Researcher: How does this nanobody sit on its target, a NusG family transcription termination/antitermination protein from Ruminococcus?

Target: MWYALRCSSGEAVDILQLSRRFITKGKIQDIFTFTFDRMKRYQGQWHIENALMFPNYIFLESKDEDINSDELKQCWDFVKAEDVPNTLFKVLPEEERFLRSLCDSSHHLKLSRGYICDGITHIDEGPLRGLECYIRKIDRHKRMARLEVPLHYVNNTMWAGLEIFYKS

Starting nanobody: QVQLVETGGGLVQAGGSLRLSCATSGFTSGLYTEGWYRQAPGKERELVASILVFGRLYYADSVKGRFTISRDNAKNTISLEMNSLKPDDTAVYYCNIESVNSPRDNNWGQGTQVTVSS

The predicted pose of the binder on its target:
Amino acid sequence: MWYALRCSSGEAVDILQLSRRFITKGKIQDIFTFTFDRMKRYQGQWHIENALMFPNYIFLESKDEDINSDELKQCWDFVKAEDVPNTLFKVLPEEERFLRSLCDSSHHLKLSRGYICDGITHIDEGPLRGLECYIRKIDRHKRMARLEVPLHYVNNTMWAGLEIFYKS
Amino acid sequence: QVQLVETGGGLVQAGGSLRLSCATSGFTSGLYTEGWYRQAPGKERELVASILVFGRLYYADSVKGRFTISRDNAKNTISLEMNSLKPDDTAVYYCNIESVNSPRDNNWGQGTQVTVSS
Repeated sequence: MWYALRCSSGEAVDILQLSRRFITKGKIQDIFTFTFDRMKRYQGQWHIENALMFPNYIFLESKDEDINSDELKQCWDFVKAEDVPNTLFKVLPEEERFLRSLCDSSHHLKLSRGYICDGITHIDEGPLRGLECYIRKIDRHKRMARLEVPLHYVNNTMWAGLEIFYKS
Repeated sequence: QVQLVETGGGLVQAGGSLRLSCATSGFTSGLYTEGWYRQAPGKERELVASILVFGRLYYADSVKGRFTISRDNAKNTISLEMNSLKPDDTAVYYCNIESVNSPRDNNWGQGTQVTVSS
């Protein structure tokens, strides 16, 4: 069972990495975040780097038991109170299935490739294939797409890597 | 594969200083943290200091104000400057790199012994 935790202050990824070092076992089986392929150009070449899909969120995987707010507060006593994740969302089964189908076992979303013809986006390769209807903006220069997906805890917004190799 | 080599350990009197260095080889891309851990005899390995994903620094309470972690990207080194050393700082010190996506692929060096005599 997955939970999404919103961090209102500080870098969520930093809290994530510290949490892995200090949270003792119990109900929590894993603490993770989602990443995607972002292309960047330097030294005359394109490179693929990891970027955060949900920069303000940490995800928890628990045993089949519910986690209450008191148990969560104890998990982060090693950080300043303002950096403690302040909002807990239970990830719905359909949302979990969507993310598991989209990302690999390391919660990583690989680069997709496609083309634009007559204003219509077509995805040929990668995990965005079949999700064209969720694409709201494409930044061809940065090789990224903004999607609006049915995830109730992240303002329905998700970023992904997308390379458009042709536009007519 | 990233390889890590710690240097700079030794014997020092209480109140003294040491500088540990960790030479990294192999390219690390993506999102990761870098850190120094220590393990005293009969105790579990513990986090001492870390450079977090976007550069924020973390220090354990027991070393805050006395230790400084830094990175030199040109030399591919991670350093731990240790001042005002105490006998309780006696341990084997390890550097480590931990990936955000693959935490089980931790990279450890062999460690360097620091001994603080009273």

Modeller: Its CDR2 lies against the target helix bearing Val13, Asp14, Gln17 and Leu18. CDR3 reaches target Arg20, Arg21 and Thr35, while CDR1 touches target Asn50 and Leu52. Numbering is sequential along each chain, with no antibody scheme. All structures and binding effects here are computed estimates that only experiments could confirm.

Researcher: What about L31H/L52Y? Leu31 in CDR1 rests on target Asn50 and Leu52, and the binder's own Leu52, in CDR2, on target Asp14 and Leu18.

Modeller: The pair is predicted to be severely damaging, and no reliable pose emerges. Histidine adds polarity and tyrosine adds bulk, so either could disrupt the packing.

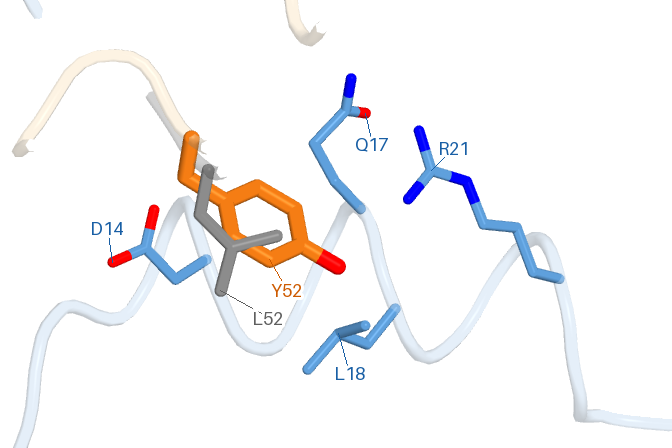
L52Y overlaid on the earlier pose near target Asp14, Gln17, Leu18 and Arg21, with the old side chain gray, the new orange and target residues blue. Throughout, dashed lines are the polar contacts of just the one model drawn; the description keeps to bonds found in a majority of the models.

Researcher: And S50P/S102T? Ser50 in CDR2 hydrogen-bonds to target Arg21, and Ser102 in CDR3 grazes target Ser106.

Modeller: This mutant is predicted to be advantageous and becomes the baseline. Pro50 only brushes target Leu18, and Thr102 still grazes target Ser106. Binder Ser99 gains a backbone hydrogen bond to target Arg20, while binder Tyr58 leaves target Phe22. Proline may stiffen the start of CDR2, but neither substitution is isolated.

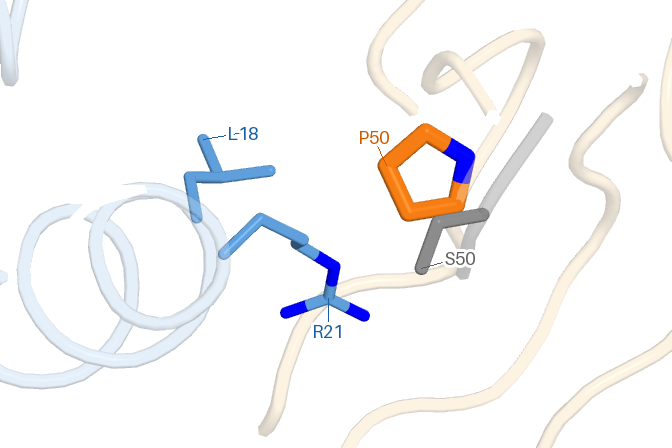
S50P beside target Leu18 and Arg21.

Researcher: P50D/V53F changes that proline, near target Leu18, and CDR2's Val53, which contacts target Val13 and bonds through its backbone to target Asp14.

Modeller: Heavy damage is predicted, with no dependable pose. Aspartate may be poorly suited beside a leucine, or the phenylalanine ring may crowd the helix.

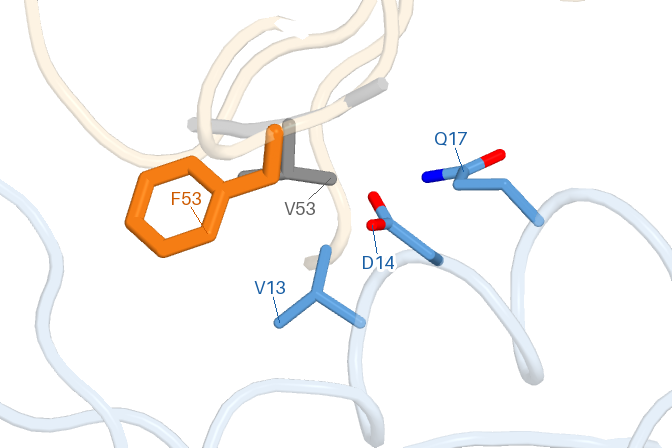
V53F with target Val13, Asp14 and Gln17.

Researcher: How does T33E/L52I fare? Thr33 in CDR1 lies on target Gln17, and binder Leu52 on target Asp14 and Leu18.

Modeller: It too is predicted to be very damaging, leaving the placement uncertain. Glutamate brings length and charge to a close contact, and isoleucine branches nearer the backbone than leucine. Either might spoil the fit.

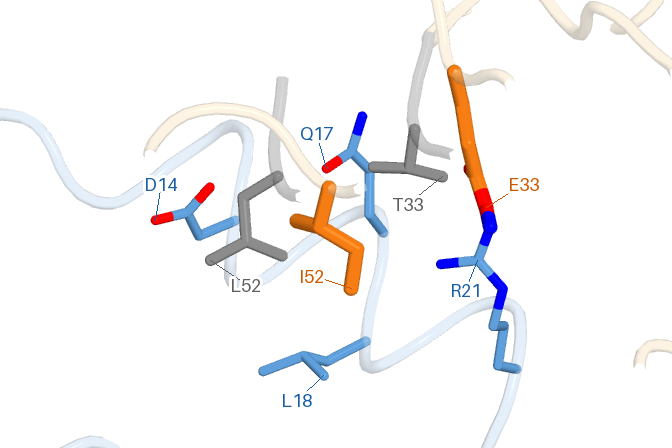
T33E/L52I among target Asp14, Gln17, Leu18 and Arg21.

Researcher: Take P103I alone. This CDR3 proline leans on target Arg20.

Modeller: The substitution is predicted to be advantageous, so it joins the baseline. Ile103 keeps that contact, packs against target Asp30 and forms a backbone hydrogen bond to it. Isoleucine has the backbone NH that proline lacks, which may help. The pose shifts, and binder Val53 and Phe54 lose some packing.

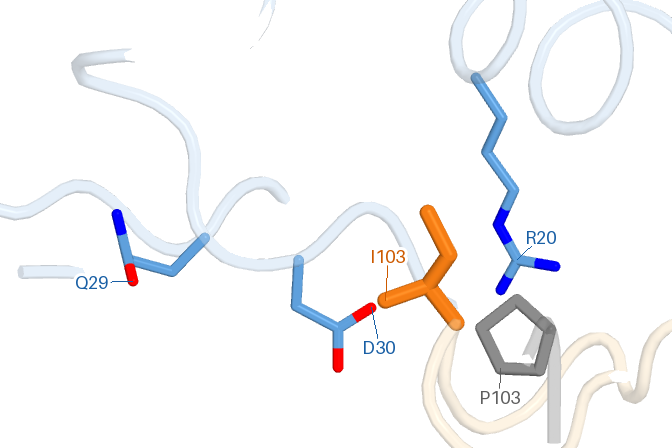
P103I near target Arg20, Gln29 and Asp30.

Researcher: What happens with T33S/V53A? Thr33 meets target Gln17, and Val53 retains its backbone bond to target Asp14.

Modeller: Predicted to be advantageous, both are carried forward. Ser33 only skims target Gln17, which now takes a backbone bond from Ala53 and packs with binder Leu52. Binder Phe54 regains target Val13 and Leu52, though some other contacts go. Together, the smaller side chains probably let CDR2 settle against the helix.

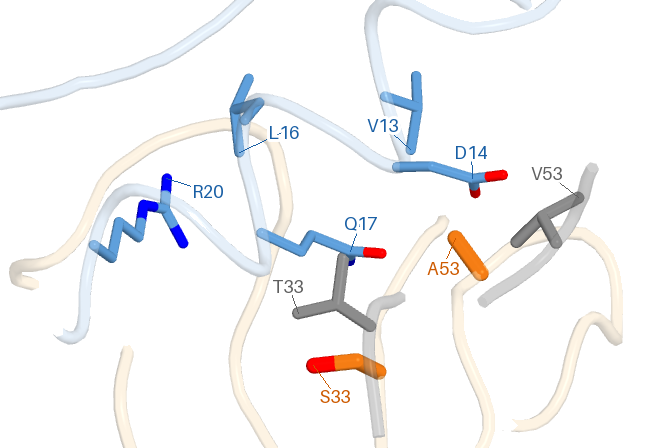
T33S/V53A along target Val13, Asp14 and Gln17.

Researcher: Consider L52T/Y58L, both in CDR2. Binder Leu52 covers target Asp14 and Gln17, and Tyr58 touches target Leu18.

Modeller: This is predicted to be damaging. Thr52 hydrogen-bonds to target Asp14 but no longer packs on target Gln17, and neither does binder Val100. Leu58 still reaches target Leu18. The new bond may not repay the reduced nonpolar coverage.

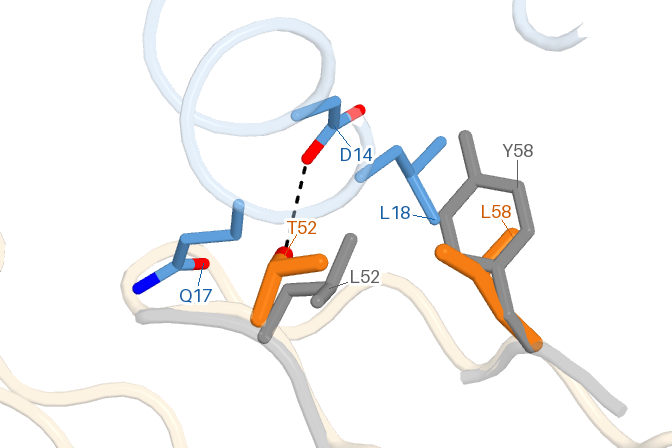
L52T/Y58L facing target Asp14, Gln17 and Leu18.

Researcher: And G30A/L52I? Gly30 in CDR1 lightly touches target Asn50, while binder Leu52 sits on target Asp14 and Gln17.

Modeller: The prediction is strongly damaging. The pose moves, Ala30 has no stable contact, Ile52 makes only glancing ones, and binder Phe54 loses target Val13 and Leu52. Both Ile52 mutants suffer, suggesting leucine's shape matters, although losing glycine's flexibility could also contribute.

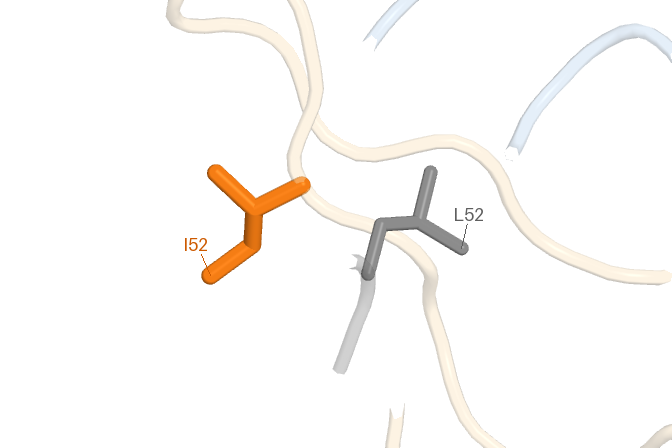
L52I, with the old binder overlaid on the new pose and no target residue near enough to draw.

Researcher: What of F54L/E98I? Phe54 in CDR2 contacts target Val13 and Leu52, and Glu98 in CDR3 now packs against target Arg20 with a salt bridge.

Modeller: These substitutions are predicted to be damaging together. Leu54 merely brushes target Gly10, and Ile98 hardly reaches target Arg20. Hydrophobic packing and a charge pair vanish at once, and either loss could be responsible.

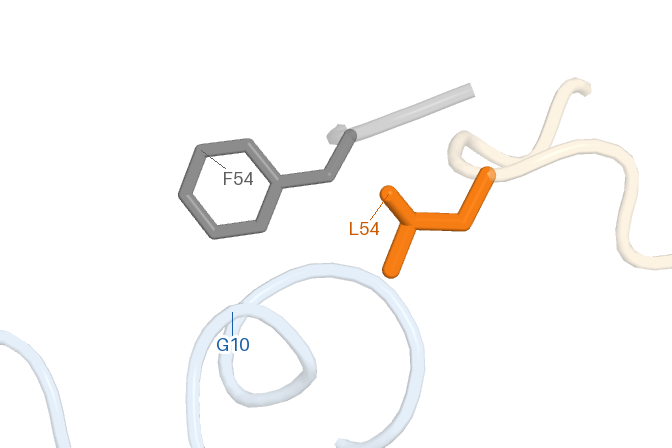
F54L near target Gly10, with the old binder overlaid on the new pose.

Researcher: Suppose L31H comes alone. Leu31 currently spans target Asn50, Ala51 and Leu52.

Modeller: It is predicted to be damaging, though less so than the earlier pair on the starting design. His31 keeps only target Leu52, and binder Phe54 loses target Val13 and Leu52. A polar ring probably fits this shared hydrophobic patch less well than leucine.

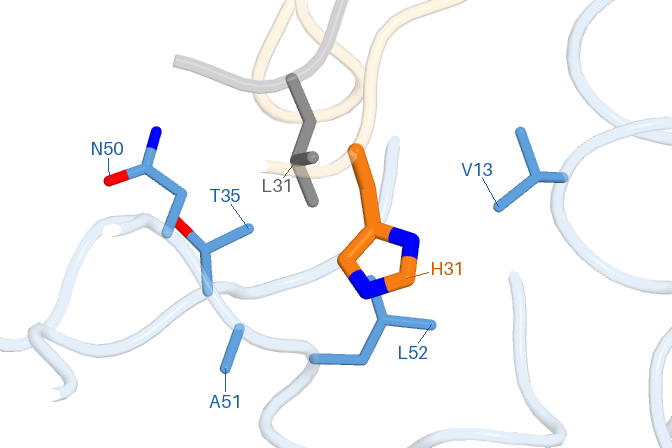
L31H with target Val13, Asn50, Ala51 and Leu52.

Researcher: G30T/L52K replaces the glycine near target Asn50 and the leucine on target Asp14 and Gln17. What follows?

Modeller: The mutant is predicted to be highly damaging. Thr30 makes no lasting contact, and Lys52 skims target Asp14 without a salt bridge. The shifted pose also puts binder Arg56 near target Lys80, a like charge. Position 52 seems to need packing more than charge, though its effect is again mixed with that of position 30.

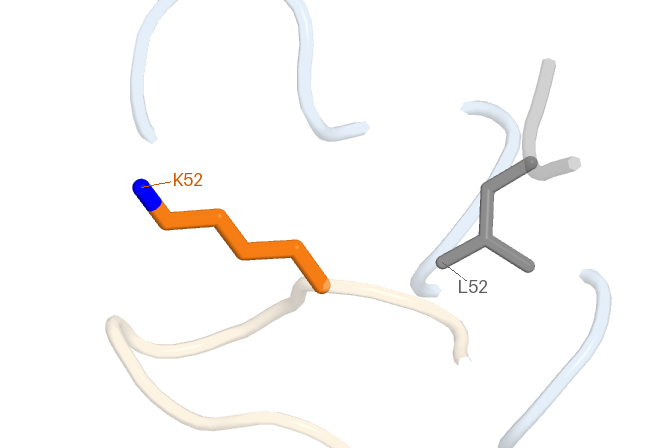
L52K, with the old binder overlaid on the new pose and no target residue within drawing range.

Researcher: How about S33T/I103R? Ser33 grazes target Gln17, while Ile103 contacts target Arg20 and Asp30, with a backbone bond to the latter.

Modeller: A large damaging effect is predicted. Thr33 packs on target Gln17 and Arg103 forms a salt bridge with target Asp30, but position 103 loses its backbone bond and its contact with target Arg20. The pose shifts and CDR2 contacts rearrange. Earlier baselines carried Thr33, so arginine, placed near another arginine, is the likelier cause, though this is unproven.

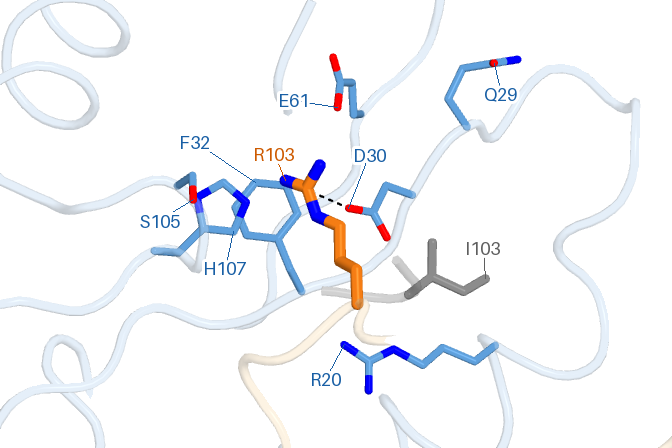
I103R near target Arg20, Asp30 and Glu61.

Researcher: In R56S/S99N, the CDR2 arginine has a salt bridge with target Asp14, and the CDR3 serine a backbone bond to target Arg20.

Modeller: That combination is predicted to be damaging. Asn99 preserves the backbone bond, whereas Ser56 offers target Asp14 only a neutral hydrogen bond. The missing charge pair is a plausible explanation.

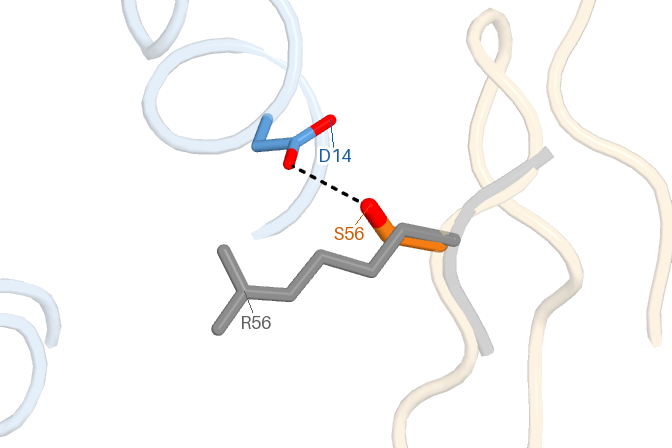
R56S opposite target Asp14.

Researcher: What does Y58F/N106T do? Tyr58 rests on target Leu18, and Asn106 in CDR3 has no regular target contact.

Modeller: It is predicted to be advantageous and becomes the baseline. Phe58 contacts both target Leu18 and Arg21, perhaps fitting better without the hydroxyl. Thr106 stays off the target, but binder Asn101 and Asp105 gain contacts with target Ser106. An indirect effect on the loop is possible, so the credit cannot be assigned.

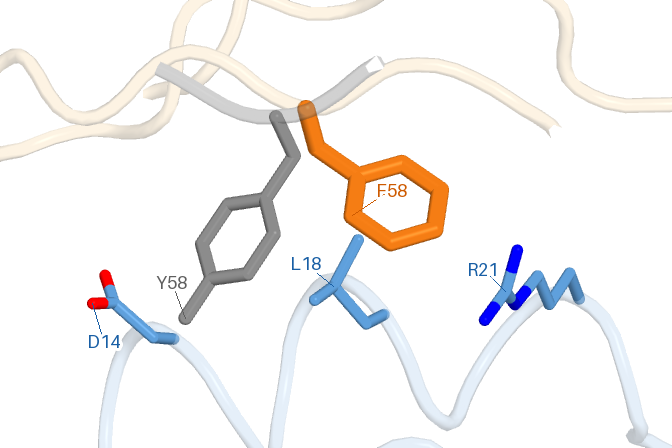
Y58F beside target Asp14, Leu18 and Arg21.

Researcher: And E98Y? Glu98 has that packing and salt bridge with target Arg20.

Modeller: This single substitution is predicted to be severely damaging. Tyr98 scarcely touches the arginine, binder Ala53 loses its backbone bond, and binder Phe54 loses its packing. Alongside the Ile98 mutant, this suggests that the negative charge helps hold the interface in place.

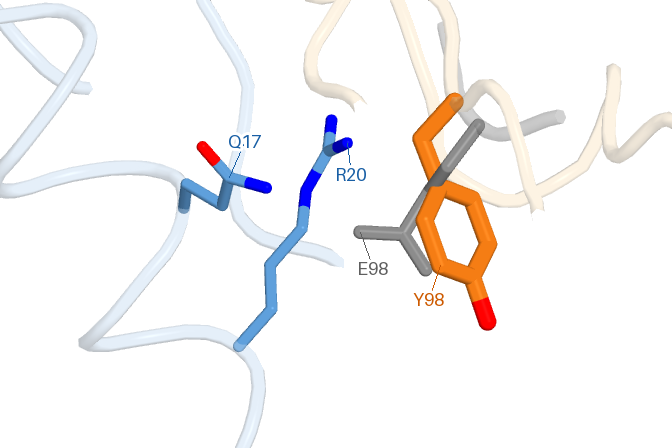
E98Y near target Gln17 and Arg20.

Researcher: What about I103V/D105Y in CDR3? Ile103 engages target Arg20 and Asp30, and Asp105 hydrogen-bonds to target Ser106.

Modeller: The pair is predicted to be damaging. Val103 keeps its predecessor's contacts and adds target Ile23, while Tyr105 hydrogen-bonds to target Ser105 and packs on target Ser106. These contacts do not explain the decline.

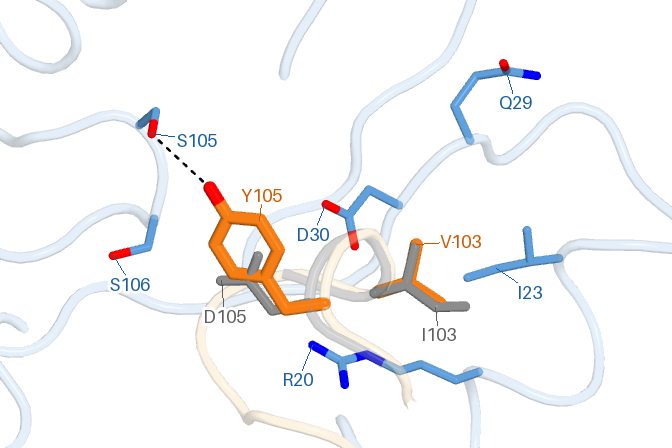
I103V/D105Y with target Arg20, Ile23, Asp30, Ser105 and Ser106.

Researcher: Which design comes out best overall?

Modeller: The one carrying T33S/S50P/V53A/Y58F/S102T/P103I/N106T. It is predicted to be far better than the start, with a confidently modelled interface.

Final nanobody: QVQLVETGGGLVQAGGSLRLSCATSGFTSGLYSEGWYRQAPGKERELVAPILAFGRLFYADSVKGRFTISRDNAKNTISLEMNSLKPDDTAVYYCNIESVNTIRDTNWGQGTQVTVSS

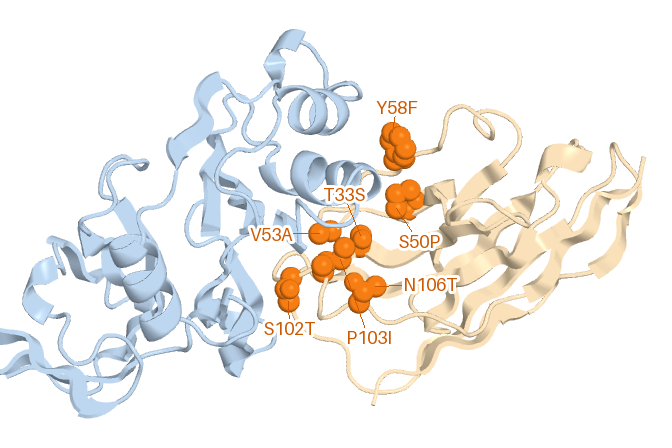
The whole final complex, target pale blue and binder pale orange, with side chains that differ from the start as orange spheres.

Researcher: So what does this target want from a binder?

Modeller: The predictions favor nonpolar coverage of its helix and the neighboring patch. Binder Leu31 and Phe54 share target Leu52, binder Leu52 lies across target Asp14, Gln17 and Leu18, and binder Phe58 covers target Leu18 and Arg21. Small residues at binder positions 33 and 53 appear to leave room for this.

They also favor matched charges: binder Glu98 with target Arg20, and binder Arg56 with target Asp14. In CDR3, Ile103 supplies packing and a backbone bond at target Asp30. Binder Val100, Asn101 and Arg104 add contacts with target Thr33, Thr35 and Glu61 respectively, but are never varied.

The clearest things to avoid are histidine at binder position 31 and tyrosine at 98. Replacing binder Gly30 or Leu52, enlarging position 53 or putting arginine at 103 also looks unfavorable, although that evidence comes only from paired substitutions.